# Substitutions in a minibinder against ubiquitinyl hydrolase 1

The starting design is an 83-residue minibinder whose three helices sit against a eukaryotic ubiquitinyl hydrolase 1. The target sequence may represent a single domain of the enzyme.

Target sequence: MCIRKVFDSSVRYAENLQQLNNGKKIPPSGWKCEKCELTTNLWLNLTDGSILCGRRFFDGSGGNNHAVEHFQEVKYPLAVKLGTITATSGDVYSYVEDDMVEDPYLAKHLAHFGINVAALEK

Starting design: SPERKRRLQQLKQIFEAVNKIVDGIIELLASGIISPELAQELLQQLQAYFRIVLPEYGEDFPEEMYKFEKILKDLDAAIKANQ

Backbone model:
């Protein structure tokens, strides 16, 4: 196994990702962290549809850690950064691999929450 | 995009270099070749470098920047263990 390369691996959990039937639909804009007032640095969990802010850096910048704390409670592995979604891509993070990953099924996962990526083309 | 992938690769190269520097400092500290005071000064320089890099990459690659911060936290822990 010689592939300890720059982290460009596909996430195996994406193929069989569990998505909850909780009826949650995500609007195309205007998002806010569910636990604080941040409107940027927001991560949509692909399992339960939670929208929560990212990690805080040692200088106090960044988020308020709500997304990583949520993972610690529920263990749902994949989140996409809101604002990075295009017709063909999005910034997906895996809490299990602790790395940015590619989700080849992202469009399907987003459709579960009512997000139509084809409509994002201009 | 090709540009975004290129920027990410550059950032990961910075990480690899910083990680090697930190590993070296920890080894020299543990062997007694450098003092905790010198290791602390080196950590302060790496933290200053992180603050320079953070505005360029932090918005686009926040989780990668968190890995950079974690390397520096590991060095801080090693310094405290040798004091």

Helix 3 supplies most of the initial contact. Its Glu63 lies against target Trp43, Tyr93 and Met100 and forms a salt bridge with target Arg55, while its Lys67 pairs with target Asp99. From helix 2, Phe50 and Leu54 meet target Phe58 and Phe57, respectively, and on helix 1, Arg4 pairs with target Asp91.

All structures and effects on binding described here come from computation, with no experimental measurement. Each variant is built on the working design, the best-ranked sequence up to that point, and is compared with it.

## Around target Asp91, Asp99 and Arg55

L8R, in helix 1, is predicted to strengthen binding. Binder Leu8 has no lasting contact with the target, whereas the longer, positively charged arginine forms a salt bridge with target Asp91. A close approach between like charges, binder Glu64 and target Asp99, also disappears. Both changes suggest a better electrostatic match to this acidic surface, and L8R enters the working design.

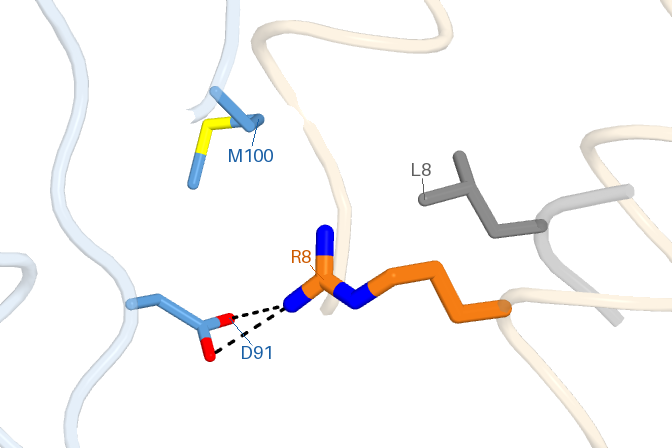
L8R is shown with target Asp91 and Met100, with the old side chain in gray, the new one in orange and the target residues in blue. In every panel, a dashed line is a polar contact in that particular model; the text follows the consensus of the predictions, so the two can differ.

D60W, in helix 2, ranks worse. The aspartate only grazes target Lys81 and Asp91, and the tryptophan merely brushes Asp91, so its large ring finds no real packing partner. Losing a negative charge near the target lysine may contribute. Binder Lys67 gains a hydrogen bond to the backbone of target Asp98, evidently too little to compensate, and Asp60 stays.

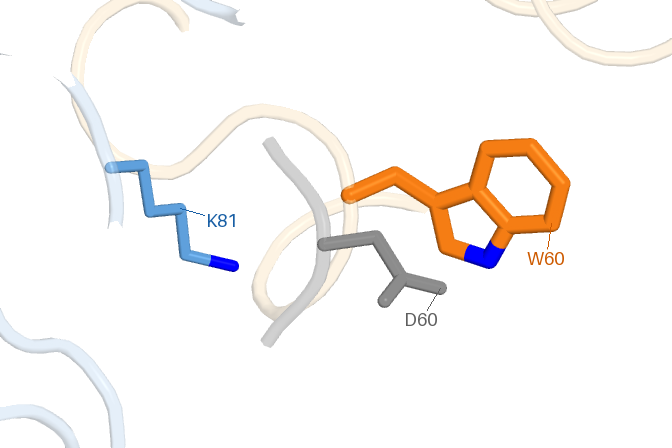
The D60W substitution is shown with target Lys81.

K67V, in helix 3, brings a large predicted loss. Binder Lys67 forms a salt bridge with target Asp99, and with valine in its place the complex cannot be modelled reliably. Valine has neither the charge nor the reach for that pairing, and its branched side chain is less suited to a helix. Either could matter, and the lysine is retained.

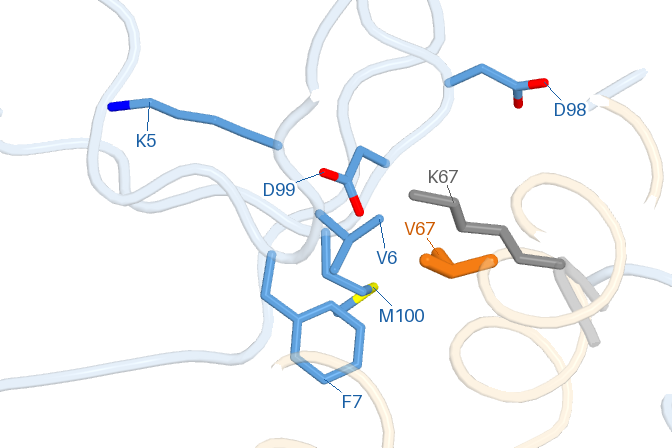
K67V is shown with target Lys5, Val6, Phe7, Asp98, Asp99 and Met100.

With Y66D, one position earlier, the design ranks far worse. The tyrosine rests against target Arg55, an arrangement that suits an aromatic ring and a flat, positively charged group. Aspartate might seem a natural partner for arginine, but this variant has no dependable placement on the target. The ring's broad surface probably matters more here than an opposite charge, so Tyr66 remains.

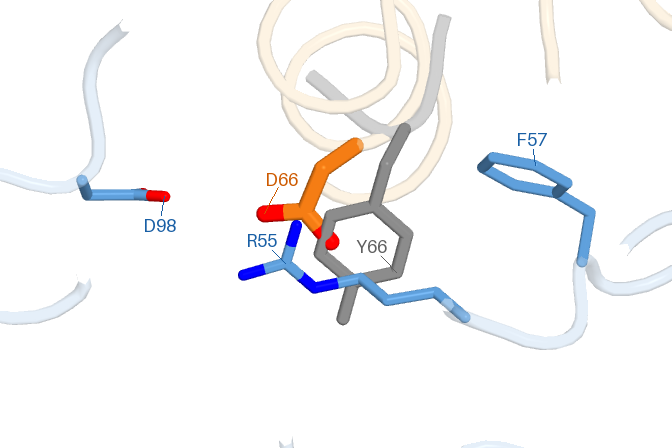
Y66D is shown with target Arg55, Phe57 and Asp98.

## The start of helix 3 and the target's N-terminal segment

P62Y is predicted to weaken binding and is set aside. At the start of helix 3, the proline fits against target Asn41 and Lys81. Tyrosine instead reaches target Phe57, Ser61 and Gly62, with a hydrogen bond to Ser61. Binder Asp60 picks up a salt bridge and a backbone hydrogen bond with target Lys81, while binder Glu63 loses its packing against target Met100. The new contacts apparently do not make up for the compact fit of proline, which may also help to define where the helix begins.

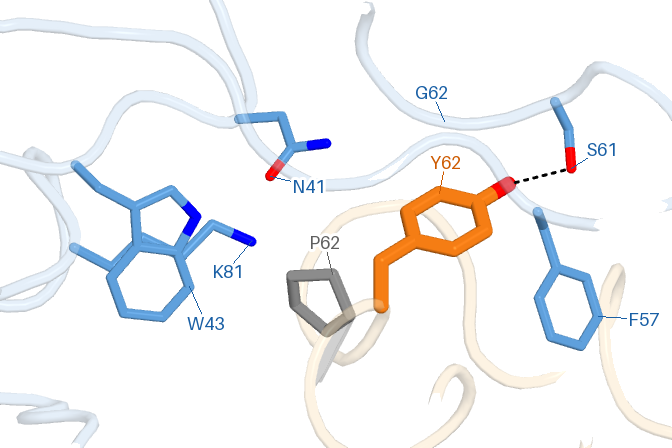
P62Y is shown with target Asn41, Trp43, Phe57, Ser61, Gly62 and Lys81.

E16F and D23S, made together in helix 1, leave the ranking about the same. Neither glutamate nor phenylalanine at binder position 16 holds a contact with the target. Asp23 skims target Met1 and Cys2, and serine gives up even that. Both positions appear peripheral, and neither substitution is carried forward.

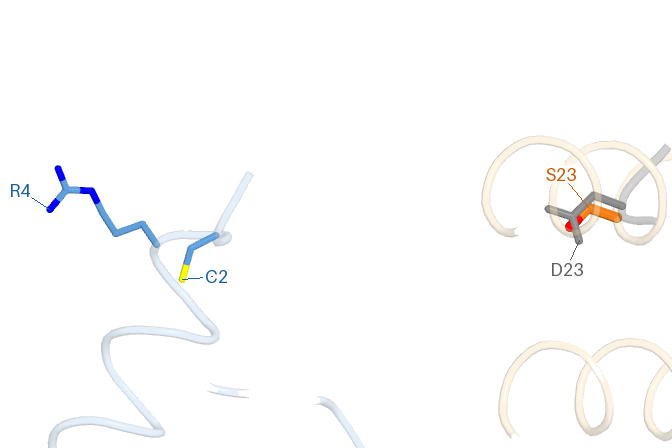
D23S is shown with target Cys2 and Arg4.

N19I, on the same helix, makes no clear difference to predicted binding. The asparagine lightly touches target Arg4, and isoleucine is just as loosely associated with target Ile3, Arg4 and Val6. Elsewhere, the binder's own Arg4 settles against target Thr84, and binder Lys67 gains a hydrogen bond to the backbone of target Asp98. These additions bring no evident benefit, and Asn19 is kept.

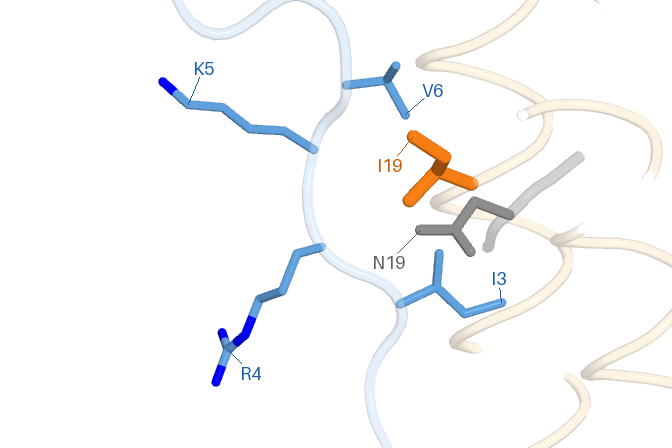
N19I is shown with target Ile3, Arg4, Lys5 and Val6.

E64Y, in helix 3, is far inferior by the score. In the working design, Glu64 lies against target Phe7, which could in principle welcome another aromatic ring. The tyrosine variant, however, yields no trustworthy bound structure. Extra bulk or the loss of charge may be responsible, but the contacts cannot settle the cause. Glu64 stays.

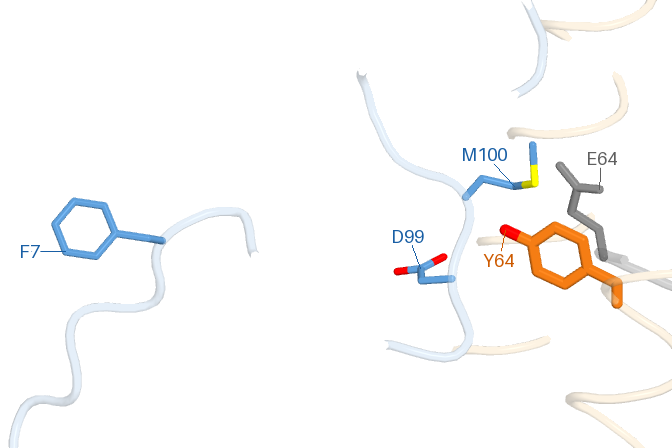
E64Y is shown with target Phe7, Asp99 and Met100.

A large predicted loss follows F15Y in helix 1. Binder Phe15 makes hydrophobic contact with target Val6 and Phe7, and with tyrosine the binder's position becomes uncertain. The only addition is a hydroxyl, which may be hard to accommodate in nonpolar surroundings without a hydrogen-bond partner. The substitution is dropped.

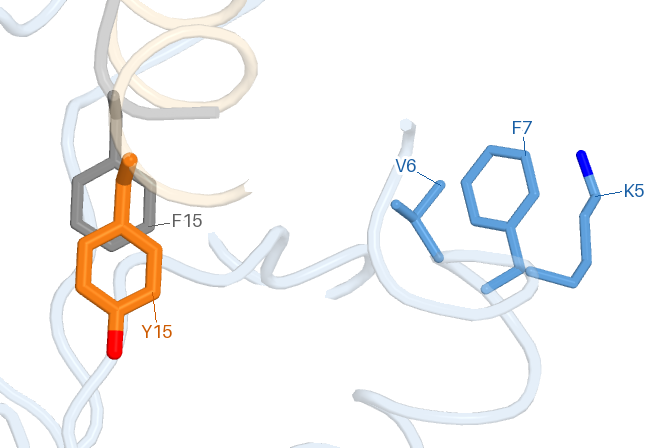
F15Y is shown with target Lys5, Val6 and Phe7.

## The target's Phe57–Phe58 loop and the interface margins

The modelled interaction gets weaker with E69L, in helix 3. Binder Glu69 lies against target Phe57 and Phe58 and forms a hydrogen bond to the backbone of Phe58. Leucine keeps no steady contact, despite these hydrophobic neighbours. Binder Tyr66 gains packing against target Phe57 and binder Lys70 pairs with target Asp98, while binder Pro62 parts from target Asn41. Position 69 seems to need a polar group that can engage the loop's backbone, and leucine is not adopted.

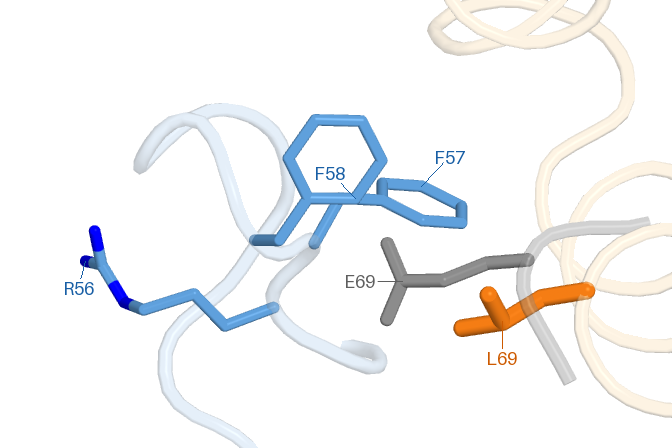
E69L is shown with target Arg56, Phe57 and Phe58.

Back on helix 1, N19D ranks about level with the working design. A negative charge could in principle attract target Arg4, but no salt bridge forms, and the asparagine's faint contact with that residue is lost. Together with N19I, this suggests that binder position 19 contributes little. The working design is unchanged.

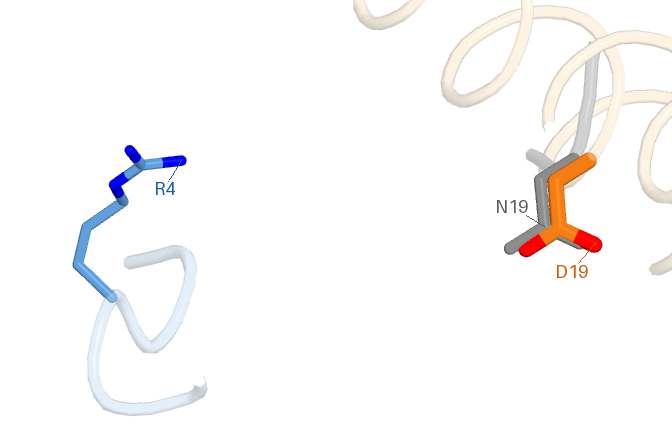
N19D is shown with target Arg4.

F61L, in the binder loop between helices 2 and 3, ranks far worse. Phe61 has no persistent contact with the target, yet the leucine variant cannot be placed with confidence. Interface contacts do not explain this result. One possibility is that the ring supports the binder's own fold and holds the adjoining helices in position. Phe61 is retained.

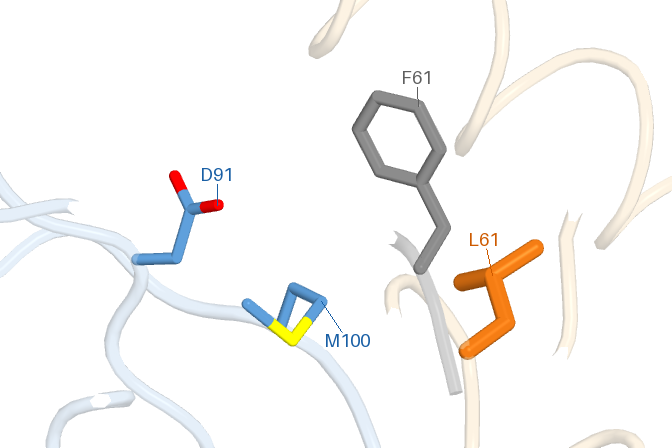
F61L is shown with target Asp91 and Met100.

E69S produces a large predicted gain. Serine keeps the glutamate's hydrogen bond to the backbone of target Phe58 and its contact with Phe57, but no longer packs against Phe58. The binder shifts on the target, and helix 2 engages more fully: Gln47 and Arg51 now meet target Phe58, and Phe50 also reaches target Phe57.

A plausible reading is that the short side chain preserves the polar anchor while making room for helix 2 to close around the aromatic pair. This also fits E69L, since leucine is bulkier than serine and its side chain cannot form the hydrogen bond. E69S joins L8R in the working design.

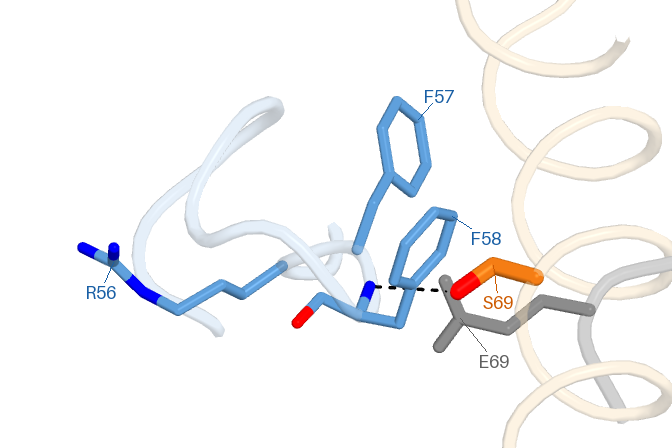
E69S is shown with target Arg56, Phe57 and Phe58.

F50H, in helix 2, is predicted to weaken binding sharply. Binder Phe50 spans target Phe57 and Phe58, whereas the smaller, more polar histidine reaches only Phe58. Binder Ser69 and Leu72 gain packing against target Phe58 without rescuing the variant. A hydrophobic ring that covers both target phenylalanines therefore appears important, and Phe50 stays.

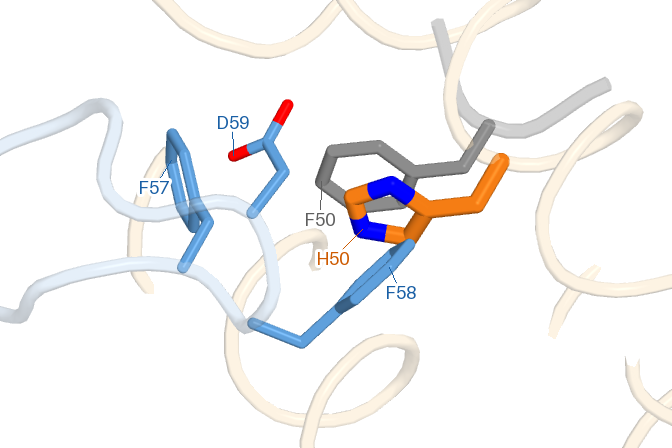
F50H is shown with target Phe57, Phe58 and Asp59.

## Around target Phe7 and Met100

P62W and E64V, combined in helix 3, are far inferior by the score. At binder position 62, tryptophan keeps the proline's contact with target Asn41 but trades Lys81 for Phe57, Ser61 and Gly62. At position 64, valine sits against target Phe7 and Met100, where the working design's glutamate only grazes Met100.

The binder also shifts. Its Leu11 and Glu16 meet target Phe7 and Val6, respectively, and its Asn19 makes a backbone hydrogen bond with target Arg4. Meanwhile, binder Phe50 loses target Phe57 and binder Glu63 loses target Met100. Central packing may have been exchanged for less useful contacts at the edge, although the effect cannot be assigned to either substitution alone. Neither is kept.

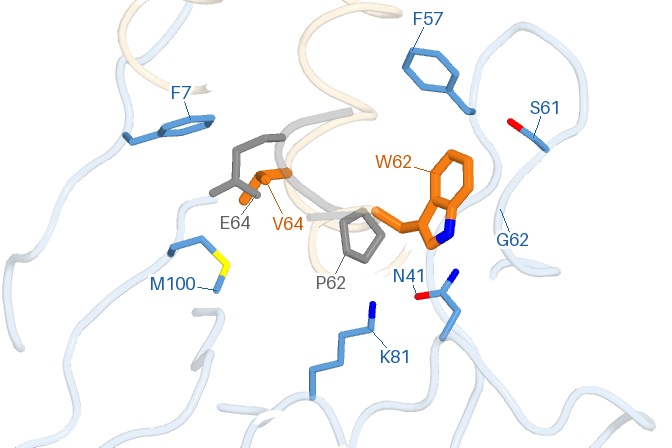
P62W and E64V are shown with target Phe7, Asn41, Phe57, Ser61, Gly62, Lys81 and Met100.

With K12R and F15I together in helix 1, the modelled interaction gets stronger. Binder Lys12 only brushes target Asp99, but arginine forms a salt bridge with it and also lies against target Phe7. Its flat, charged end group suits this pairing of an acid and an aromatic ring. Binder Phe15 has no steady target contact in the current working design, and isoleucine makes none either.

Elsewhere, binder Leu72 gains contact with target Phe58, and binder Lys67 gives up its salt bridge to target Asp99. The new direct contacts belong to Arg12, but Ile15 could alter how the helices pack, so the predicted gain is credited to the pair. Both enter the working design.

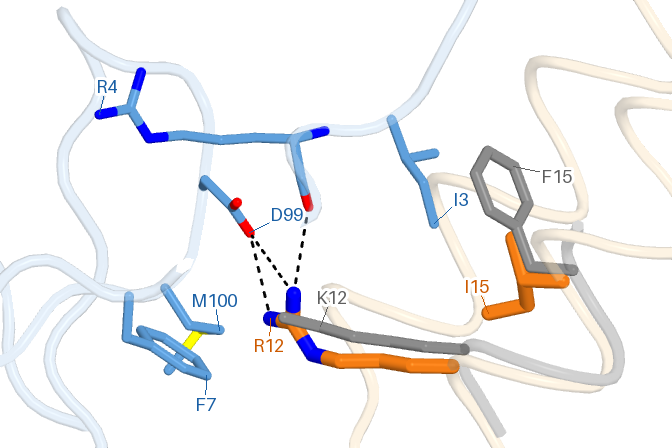
K12R and F15I are shown with target Ile3, Arg4, Phe7, Asp99 and Met100.

E64W, in helix 3, ranks worse. Tryptophan replaces the glutamate's glancing contact with target Met100 with packing against both Phe7 and Met100, and binder Lys67 comes to rest against target Asp99. However, the salt bridges from binder Arg12 to target Asp99 and from binder Arg51 to target Asp59 are lost, as is the packing of binder Glu63 against target Met100. The large ring seems to win its contacts at the expense of more useful ones, so Glu64 remains.

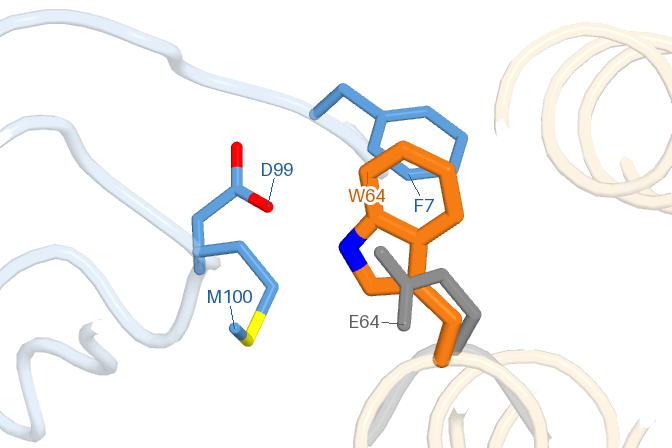
E64W is shown with target Phe7, Asp99 and Met100.

## The interface as a whole

The best design overall carries L8R, K12R, F15I and E69S. It ranks far better than the start, and its interface is predicted with confidence.

Final design: SPERKRRRQQLRQIIEAVNKIVDGIIELLASGIISPELAQELLQQLQAYFRIVLPEYGEDFPEEMYKFSKILKDLDAAIKANQ

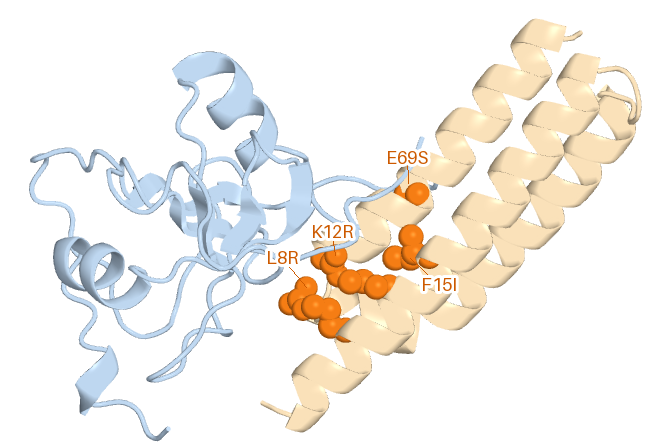
The whole final complex is shown with the target in pale blue, the binder in pale orange and the side chains that differ from the start as orange spheres.

The predictions favor a binder that surrounds target Phe57 and Phe58. Binder Phe50 provides a hydrophobic ring spanning both, supported by Leu54, Met65 and Tyr66 at Phe57 and by Gln47, Arg51, Leu72 and Lys73 at Phe58. At binder position 69, they favor a small polar side chain that can hydrogen-bond to the loop's backbone, with serine ranking above glutamate and leucine below it.

Around this aromatic patch, the predictions favor complementary charge. Binder Arg4 and Arg8 pair with target Asp91, Arg12 with target Asp99, and Arg51 with target Asp59, while Lys67 reaches the backbone of target Asp98. Target Arg55 is met by both an acid, binder Glu63, and an aromatic ring, binder Tyr66. A compact proline at binder position 62 suits target Asn41 and Lys81.

The changes to avoid, on these predictions, are large aromatic side chains at binder positions 60, 62 and 64, tyrosine at 15, valine at 67, and the tested replacements of Phe50, Tyr66 and Phe61, even though Phe61 has no steady target contact. The substitutions tried at binder positions 16, 19 and 23 make little difference. New contacts appear most useful when they leave the aromatic loop covered and the target's acidic residues paired.